# Reading a nanobody interface with small ubiquitin-related modifier

The target was the small ubiquitin-related modifier from Thalictroideae.

Target sequence: MSTVSKRKRGEDSKETSMNHPNHVNLKVKGLDGTEVCYRVKRNLPLGQLLNTYCERQSLEFKTVAFLLNGKRIKERHTPAQLHMEDGDEIDAMLHQGGGGPEV

Starting nanobody, numbered sequentially along the chain: QVQLVESGGGLVQAGGSLRLSCAASGIVDYIDAMGWYRQAPGKERELVAGIDIKLDIEYYADSVKGRFTISRDNAKNTVYLQMNSLKPEDTAVYYCAAEVRLGTKTTYWGQGTQVTVSS

Predicted starting complex, target first:
């Protein structure tokens, strides 16, 4: 009997049993040639990964632009939502100079 | 304070494997990250691998990607470094580190364990 509803919207409950890994391996490439490899949960908001990168590299988060295939990454999106796969590379670039206040 | 005890170092032939362990004790509830650094003679201490405990983020130096794996036993406050496909350039003293954030970040270090990879 295949009277199956072809509409899959109501089937969201089945995706959690699929044979997908819970983690993805990513690389962040800095302008200075440094590369750090990360293994993260697919449901982690990327802003948290990118803040971790900045803290460990002693960079201010707001001064860095992060690109996936040339397209800016939004902090709230997750690797799962962006369909990221193992080996995907995030480019870290400066997009704003510092501007500390002085006398 | 936090005390760190490393074990598992030794002499191994190139292509071989070793597993390092680091057990943390003391005020371990405030440890935010644990990891491994290494220092070869005449070189600066460098990151090898680490884990952000709250976010479950593992991070690796590019030079060890695919060969080394960090893992953690949450119940034992212990981190492990599985080192496969070892090369002579992996020869160094390996140090466990734990980062505690209570207002400011403080890093605690183990005494180090020697890893020697012969060709």
């Amino acid at each position: 009997m295949s009277t199956v509803s072809k509409r899959k919207r109501g089937e969201d409950s089945k995706e959690t049993s699929m044979n997908h890994p819970n983690h993805v391996n990513l690389k962040v490439k800095g302008l200075d040639g440094t590369e750090v490899c990360y293994r993260v949960k697919r449901n982690l908001p990327l802003g948290q990964l990118l803040n971790t990168y900045c803290e460990r590299q002693s960079l201010e988060f707001k001064t860095v632009a992060f690109l996936l295939n040339g397209k800016r990454i939004k902090e709230r999106h997750t690797p799962a939502q962006l369909h990221m796969e193992d080996g995907d590379e995030i480019d870290a670039m400066l997009h704003q100079g510092g501007g500390g206040p002085e006398v | 304070q936090v005390q760190l005890v490393e074990s598992g170092g030794g002499l191994v032939q190139a292509g071989g494997s070793l597993r390092l362990s680091c057990a943390a004790s003391g005020i371990v509830d405030y440890i935010d990250a644990m990891g491994w650094y290494r220092q070869a003679p005449g070189k600066e201490r460098e990151l090898v691998a680490g884990i952000d405990i709250k976010l479950d983020i593992e991070y690796y130096a590019d030079s060890v990607k695919g060969r080394f794996t960090i893992s953690r036993d949450n119940a034992k406050n212990t981190v492990y470094l599985q080192m496969n496909s070892l090369k002579p350039e992996d020869t160094a003293v390996y140090y466990c580190a734990a980062e505690v954030r209570l207002g400011t970040k403080t890093t605690y270090w183990g005494q180090g364990t020697q890893v020697t990879v012969s060709s």

Nothing here was measured experimentally; the structures and binding outcomes are all computed predictions.

## The CDR2 and CDR1 loops

The first mutant, p.Leu55Ile, altered a CDR2 leucine that rested against the target's Leu44 and Gln48. With this substitution, the binder was predicted to grip the target worse. Isoleucine still met Gln48 but no longer Leu44, perhaps because its shape fitted this surface less well. The starting design was kept.

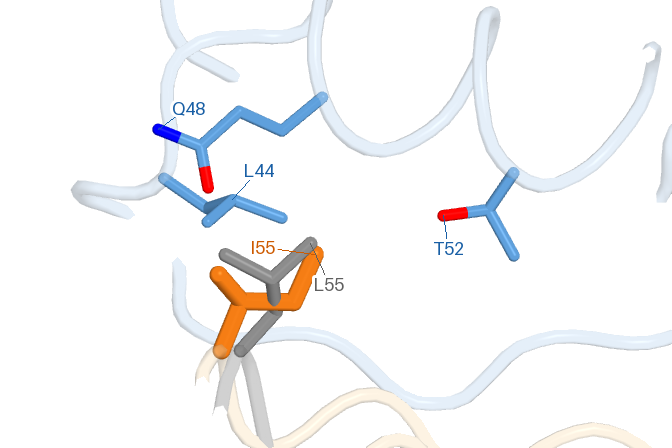
The p.Leu55Ile site, with the old side chain in gray, the new one in orange, and target Leu44, Gln48 and Thr52 in blue. Here and below, any dashes link polar atoms that lie close in one sampled model; a bond that most other predictions lack is treated as absent in the text.

In CDR1, p.Tyr30Ser replaced a tyrosine that had no stable contact with the target. According to the prediction, it made the binder better at holding the target. Serine made no lasting contact either, so the contacts did not explain the gain; an indirect effect on loop shape was one possibility. This mutant became the best design so far, and Ser30 was carried forward.

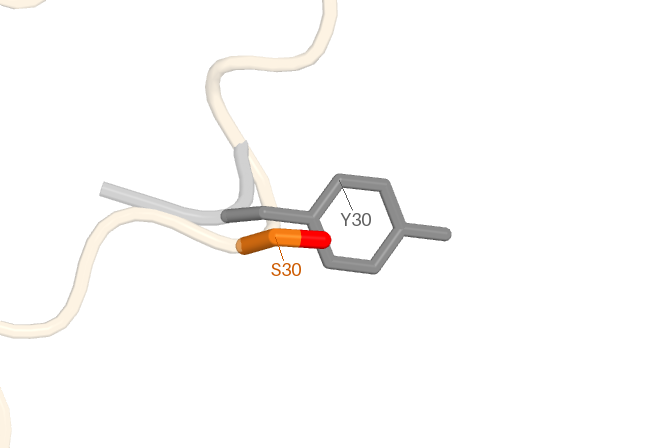
The p.Tyr30Ser site, with no target residue near enough to draw.

The substitution p.Glu58Arg reversed a charge in CDR2. The glutamate had lain against target Arg39, forming both a salt bridge and a backbone-to-backbone hydrogen bond with it. The predicted grip of this mutant loosened sharply, and Glu58 stayed. No reliable bound arrangement emerged, so new contacts could not be read. Placing a positive charge opposite Arg39 probably turned attraction into repulsion.

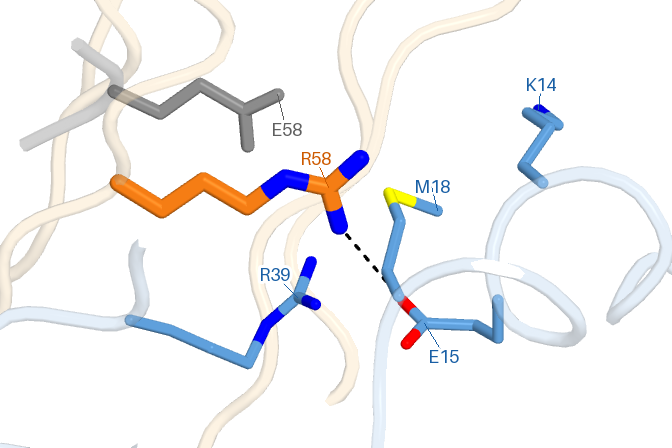
The p.Glu58Arg site, with target Lys14, Glu15, Met18 and Arg39.

## CDR3 and the middle of the CDR2 contact surface

In CDR3, p.Arg101Asn removed an arginine that formed a salt bridge with target Glu55. With it, the modelled binder gripped the target about the same, and the change was not kept. The shorter, neutral asparagine found no steady partner. The bridge apparently added little, as often happens when water competes for charged groups.

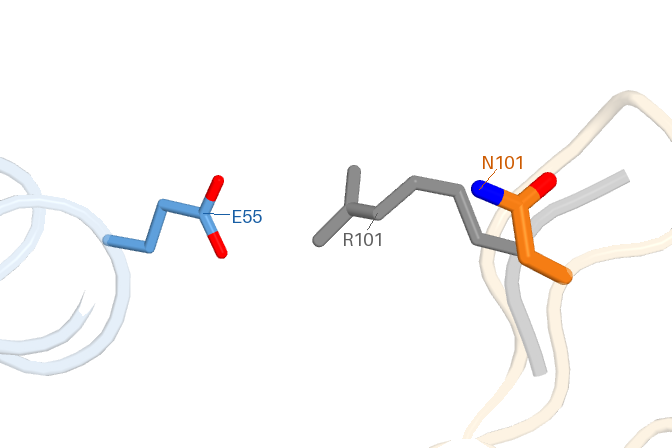
The p.Arg101Asn site, with target Glu55.

Further along CDR3, p.Thr106Ile changed a threonine that did not consistently touch the target. The prediction made this binder no better or worse at holding on, so Thr106 remained. Isoleucine did not engage the target either, and its extra nonpolar surface presumably had nothing there to cover.

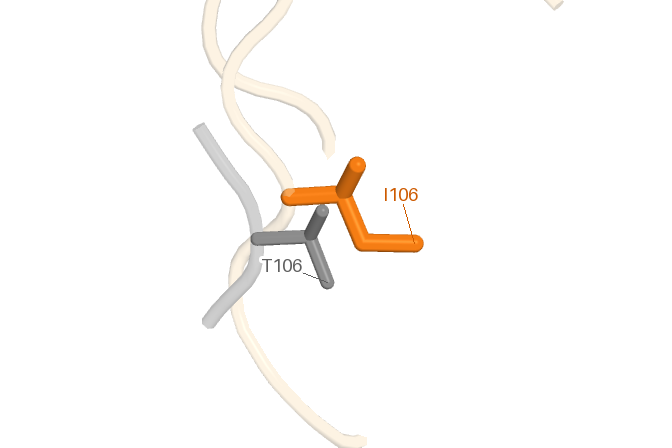
The p.Thr106Ile site, with no target residue within drawing range.

Back in CDR2, p.Ile57Val shortened a side chain nestled among the target's Tyr38, Val40, Leu44 and Leu49. The computed grip loosened greatly, and the mutant was dropped. Valine kept Tyr38 and Val40 but exchanged the leucines for target Gln48 and Thr52, while binder Arg101 came near the similarly charged target Arg56. Valine is only one carbon smaller, which suggested that this hydrophobic patch needed a side chain long enough to reach across it.

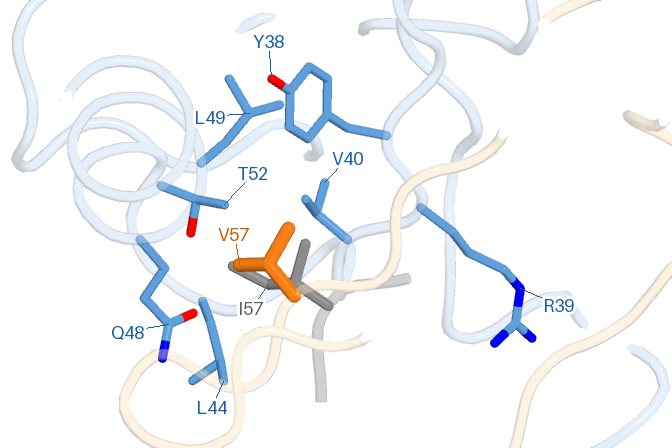
The p.Ile57Val site, with target residues including Tyr38, Val40, Leu44 and Leu49.

The mutant p.Arg101Lys put a different positive side chain in place of the arginine paired with target Glu55. With lysine, the binder was expected to grip about the same, and Arg101 was retained. The salt bridge survived. Since keeping it here and losing it with asparagine gave similar outcomes, this position seemed permissive.

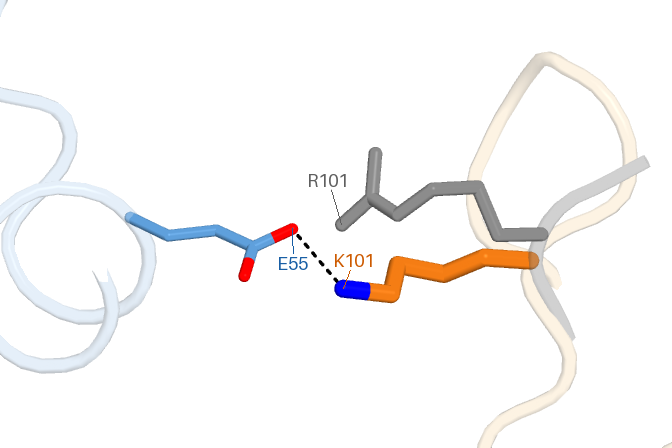
The p.Arg101Lys site, with target Glu55.

The substitution p.Tyr59Gln removed a CDR2 ring that leaned on target Tyr38 and Arg56 and hydrogen-bonded to the latter. The predicted grip neither tightened nor loosened, so Tyr59 stayed. Glutamine lay against target Val36 and Tyr38. Elsewhere, binder Tyr37 lost its hydrogen bond to target Arg56, binder Lys105 approached that same positive residue, and binder Asp62 stopped resting on target Glu35. The new Val36 contact may have offset these changes, or they may simply have mattered little.

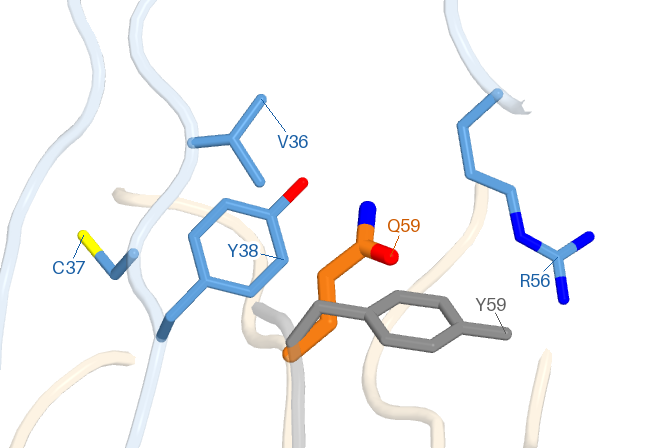
The p.Tyr59Gln site, with target Val36, Cys37, Tyr38 and Arg56.

Next, p.Ile57Gln placed a polar amide where isoleucine had met the target's Tyr38, Val40, Leu44 and Leu49. According to the prediction, this made the binder far worse at holding the target, and it was discarded. The mutant could not be placed on the target with confidence. Glutamine has length, but burying its amide among nonpolar groups would probably cost hydrogen bonds to water without replacing them.

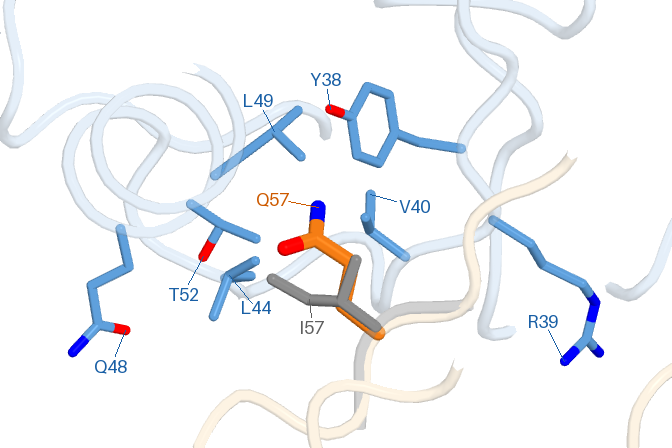
The p.Ile57Gln mutant overlaid on the earlier design's bound position, with target residues including Tyr38, Val40, Leu44 and Leu49.

In p.Tyr59Val, a small nonpolar residue replaced the tyrosine that touched target Tyr38 and Arg56. With valine, the binder was computed to grip about the same, and the best design so far stood. Only the Tyr38 contact remained at this position. Tyrosine, glutamine and valine all shared it, suggesting that the ring and its bond to Arg56 were dispensable.

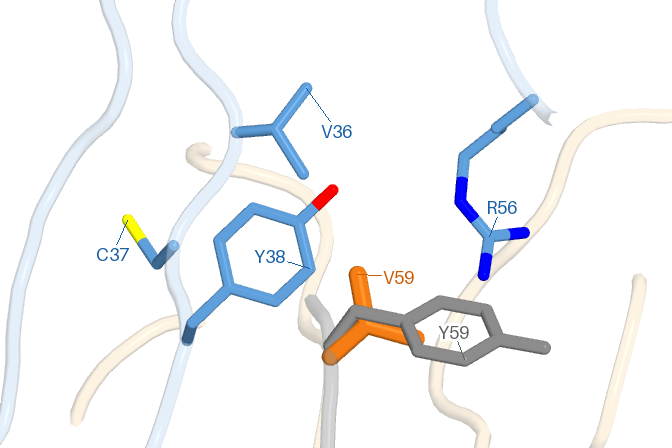
The p.Tyr59Val site, with target Val36, Cys37, Tyr38 and Arg56.

## Around the target's helix and Lys41

The CDR1 substitution p.Ala33Met enlarged an alanine that only grazed target Arg56. The prediction left the binder no better or worse at holding the target, and Ala33 was kept. Methionine likewise just brushed Arg56, and binder Tyr59 lost its hydrogen bond to that residue. The added length apparently found no useful surface.

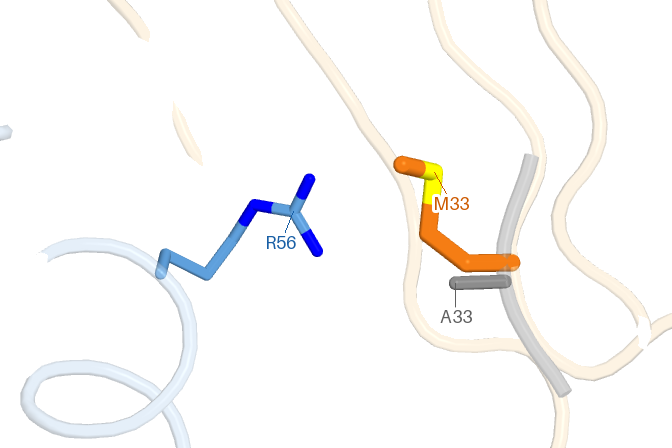
The p.Ala33Met site, with target Arg56.

The mutant p.Leu55Glu put a charge in place of the leucine, which in the best design so far rested on target Gln48 alone. Its modelled grip loosened, and it was set aside. Glutamate still touched Gln48, but the neighbouring binder Asp56 lost contact with target Lys41. Adjacent negative charges may have unsettled the loop, or the carboxylate may have been costly to shield from water.

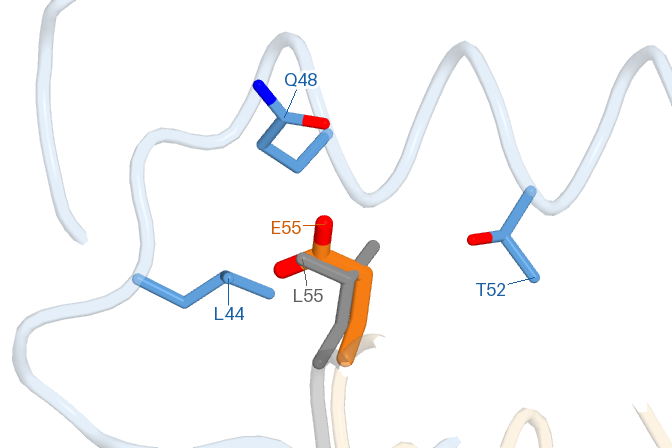
The p.Leu55Glu site, with target Leu44, Gln48 and Thr52.

One position along, p.Asp56Glu lengthened the acidic side chain lying against target Lys41. With this substitution, the binder was predicted to grip about the same, so Asp56 remained. Glutamate preserved the contact and added a salt bridge to Lys41. The cost of ordering a longer, more flexible side chain may have cancelled that attraction.

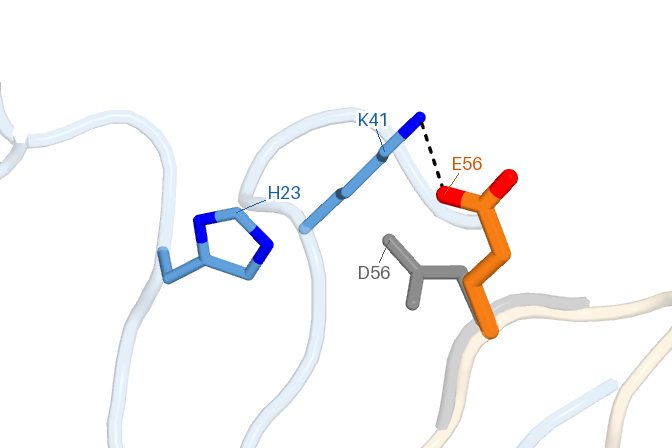
The p.Asp56Glu site, with target His23 and Lys41.

The substitution p.Leu55Val trimmed the leucine beside target Gln48. According to the prediction, the binder held the target no better or worse, and Leu55 stayed. Valine kept the Gln48 contact. Binder Asp52 now touched and hydrogen-bonded to target Thr52, though near the negative target Glu55, while binder Asp56 and Asp62 no longer rested on target Lys41 and Glu35, respectively. The gain at Thr52 might have compensated for the losses, but the contacts did not clearly explain why valine was tolerated when isoleucine was not.

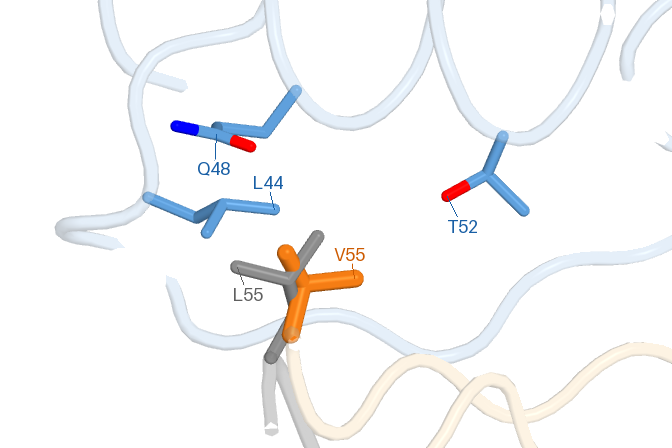
The p.Leu55Val site, with target Leu44, Gln48 and Thr52.

In p.Asp52Tyr, an aromatic ring replaced a CDR2 aspartate that scarcely reached target Thr52. The predicted grip tightened. Tyrosine settled against Thr52 and hydrogen-bonded to target Arg56; binder Lys105 also gained a salt bridge with target Glu55, while binder Asp62 ceased to lean on target Glu35. The ring probably filled space along the helix, and removing a negative charge near Glu55 may have helped too. This mutant, carrying Ser30 and Tyr52, became the best design so far.

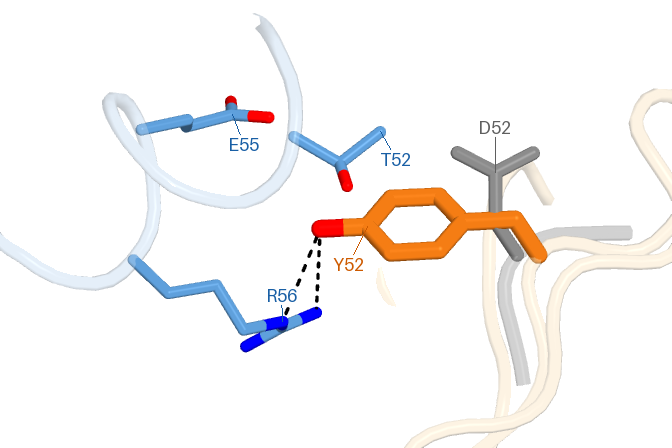
The p.Asp52Tyr site, with target Thr52, Glu55 and Arg56.

On that background, p.Leu55His replaced a leucine that now only skimmed the target's Leu44, Gln48 and Thr52. With histidine, the binder was expected to grip worse, and the change was rejected. The ring lay against Leu44 and Gln48 and hydrogen-bonded to Gln48, but binder Asp56 lost its hydrogen bond to target His23 and its contact with target Lys41. Accommodating a polar ring may have cost the loop more than the new contacts returned.

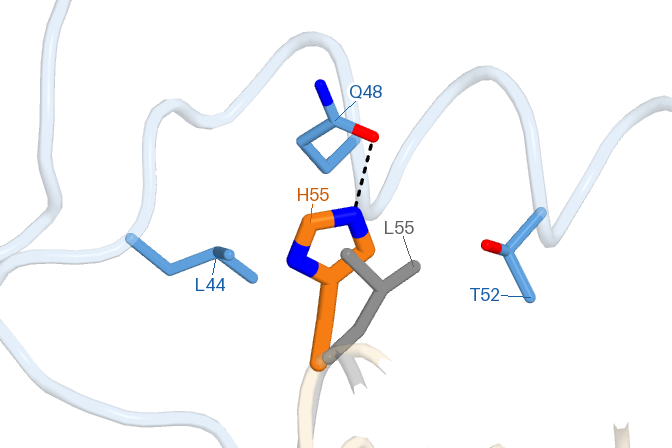
The p.Leu55His site, with target Leu44, Gln48 and Thr52.

The mutant p.Lys54Arg exchanged positive residues at a CDR2 position with no persistent target contact. The prediction made it no better or worse at holding the target, so Lys54 was retained. Arginine found no regular partner either, and with the charge unchanged, the target presumably met much the same surface.

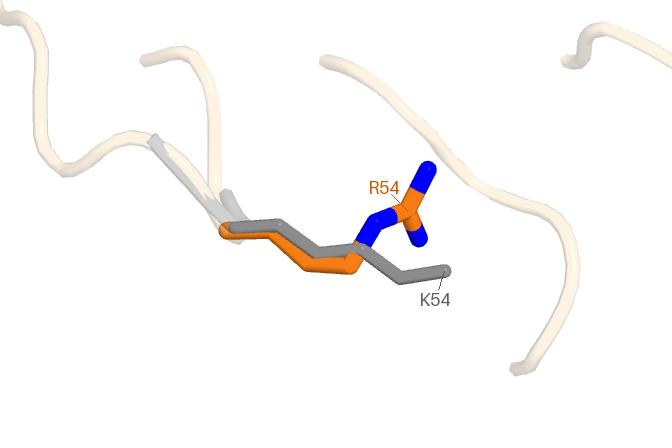
The p.Lys54Arg site, with no target residue close enough to show.

The substitution p.Ile57Met offered a flexible nonpolar chain in place of the isoleucine touching target Tyr38, Val40, Leu44 and Leu49. The computed grip neither tightened nor loosened, and Ile57 stayed. Methionine traded Leu44 for target Thr52 but kept the others, including Leu49, which valine had missed. Taken with the valine and glutamine mutants, this suggested that the position needed both reach and hydrophobic character.

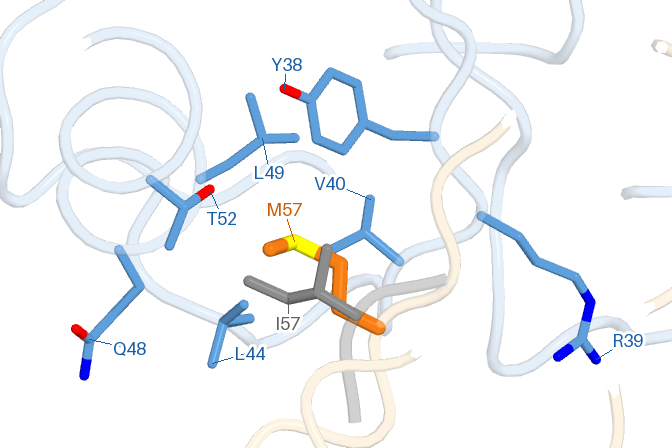
The p.Ile57Met site, with target residues including Tyr38, Val40, Leu44, Leu49 and Thr52.

## The interface as a whole

The best design overall was p.Tyr30Ser/p.Asp52Tyr. It was predicted to bind better than the starting nanobody, and its interface was modelled with confidence.

Final sequence: QVQLVESGGGLVQAGGSLRLSCAASGIVDSIDAMGWYRQAPGKERELVAGIYIKLDIEYYADSVKGRFTISRDNAKNTVYLQMNSLKPEDTAVYYCAAEVRLGTKTTYWGQGTQVTVSS

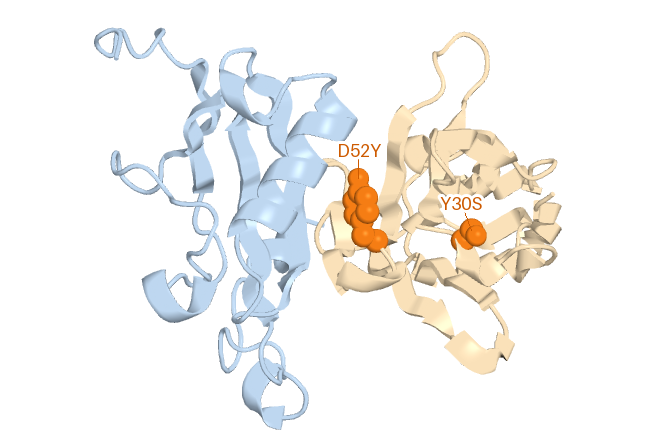
The final complex, with the target in pale blue, the binder in pale orange, and side chains that differ from the start as orange spheres.

The predictions favored an interface carried by CDR2. Binder position 57 needed a sufficiently long hydrophobic side chain, isoleucine or methionine, against target Tyr38, Val40 and Leu49. Binder Glu58 complemented target Arg39, and the backbones of binder Glu58 and Tyr60 paired with the target strand at Arg39 and Cys37. At binder position 52, tyrosine was favored over aspartate and reached Thr52 and Arg56 on the target's helix. Serine was favored over tyrosine at binder position 30, for reasons the contacts did not reveal.

Binder position 55 accepted leucine or valine, while positions 33, 54, 56, 59, 101 and 106 tolerated the substitutions tried, even when a salt bridge came or went. The choices to avoid, by these predictions, were a shorter or polar side chain at binder position 57, a positive charge at 58, and isoleucine, glutamate or histidine at 55.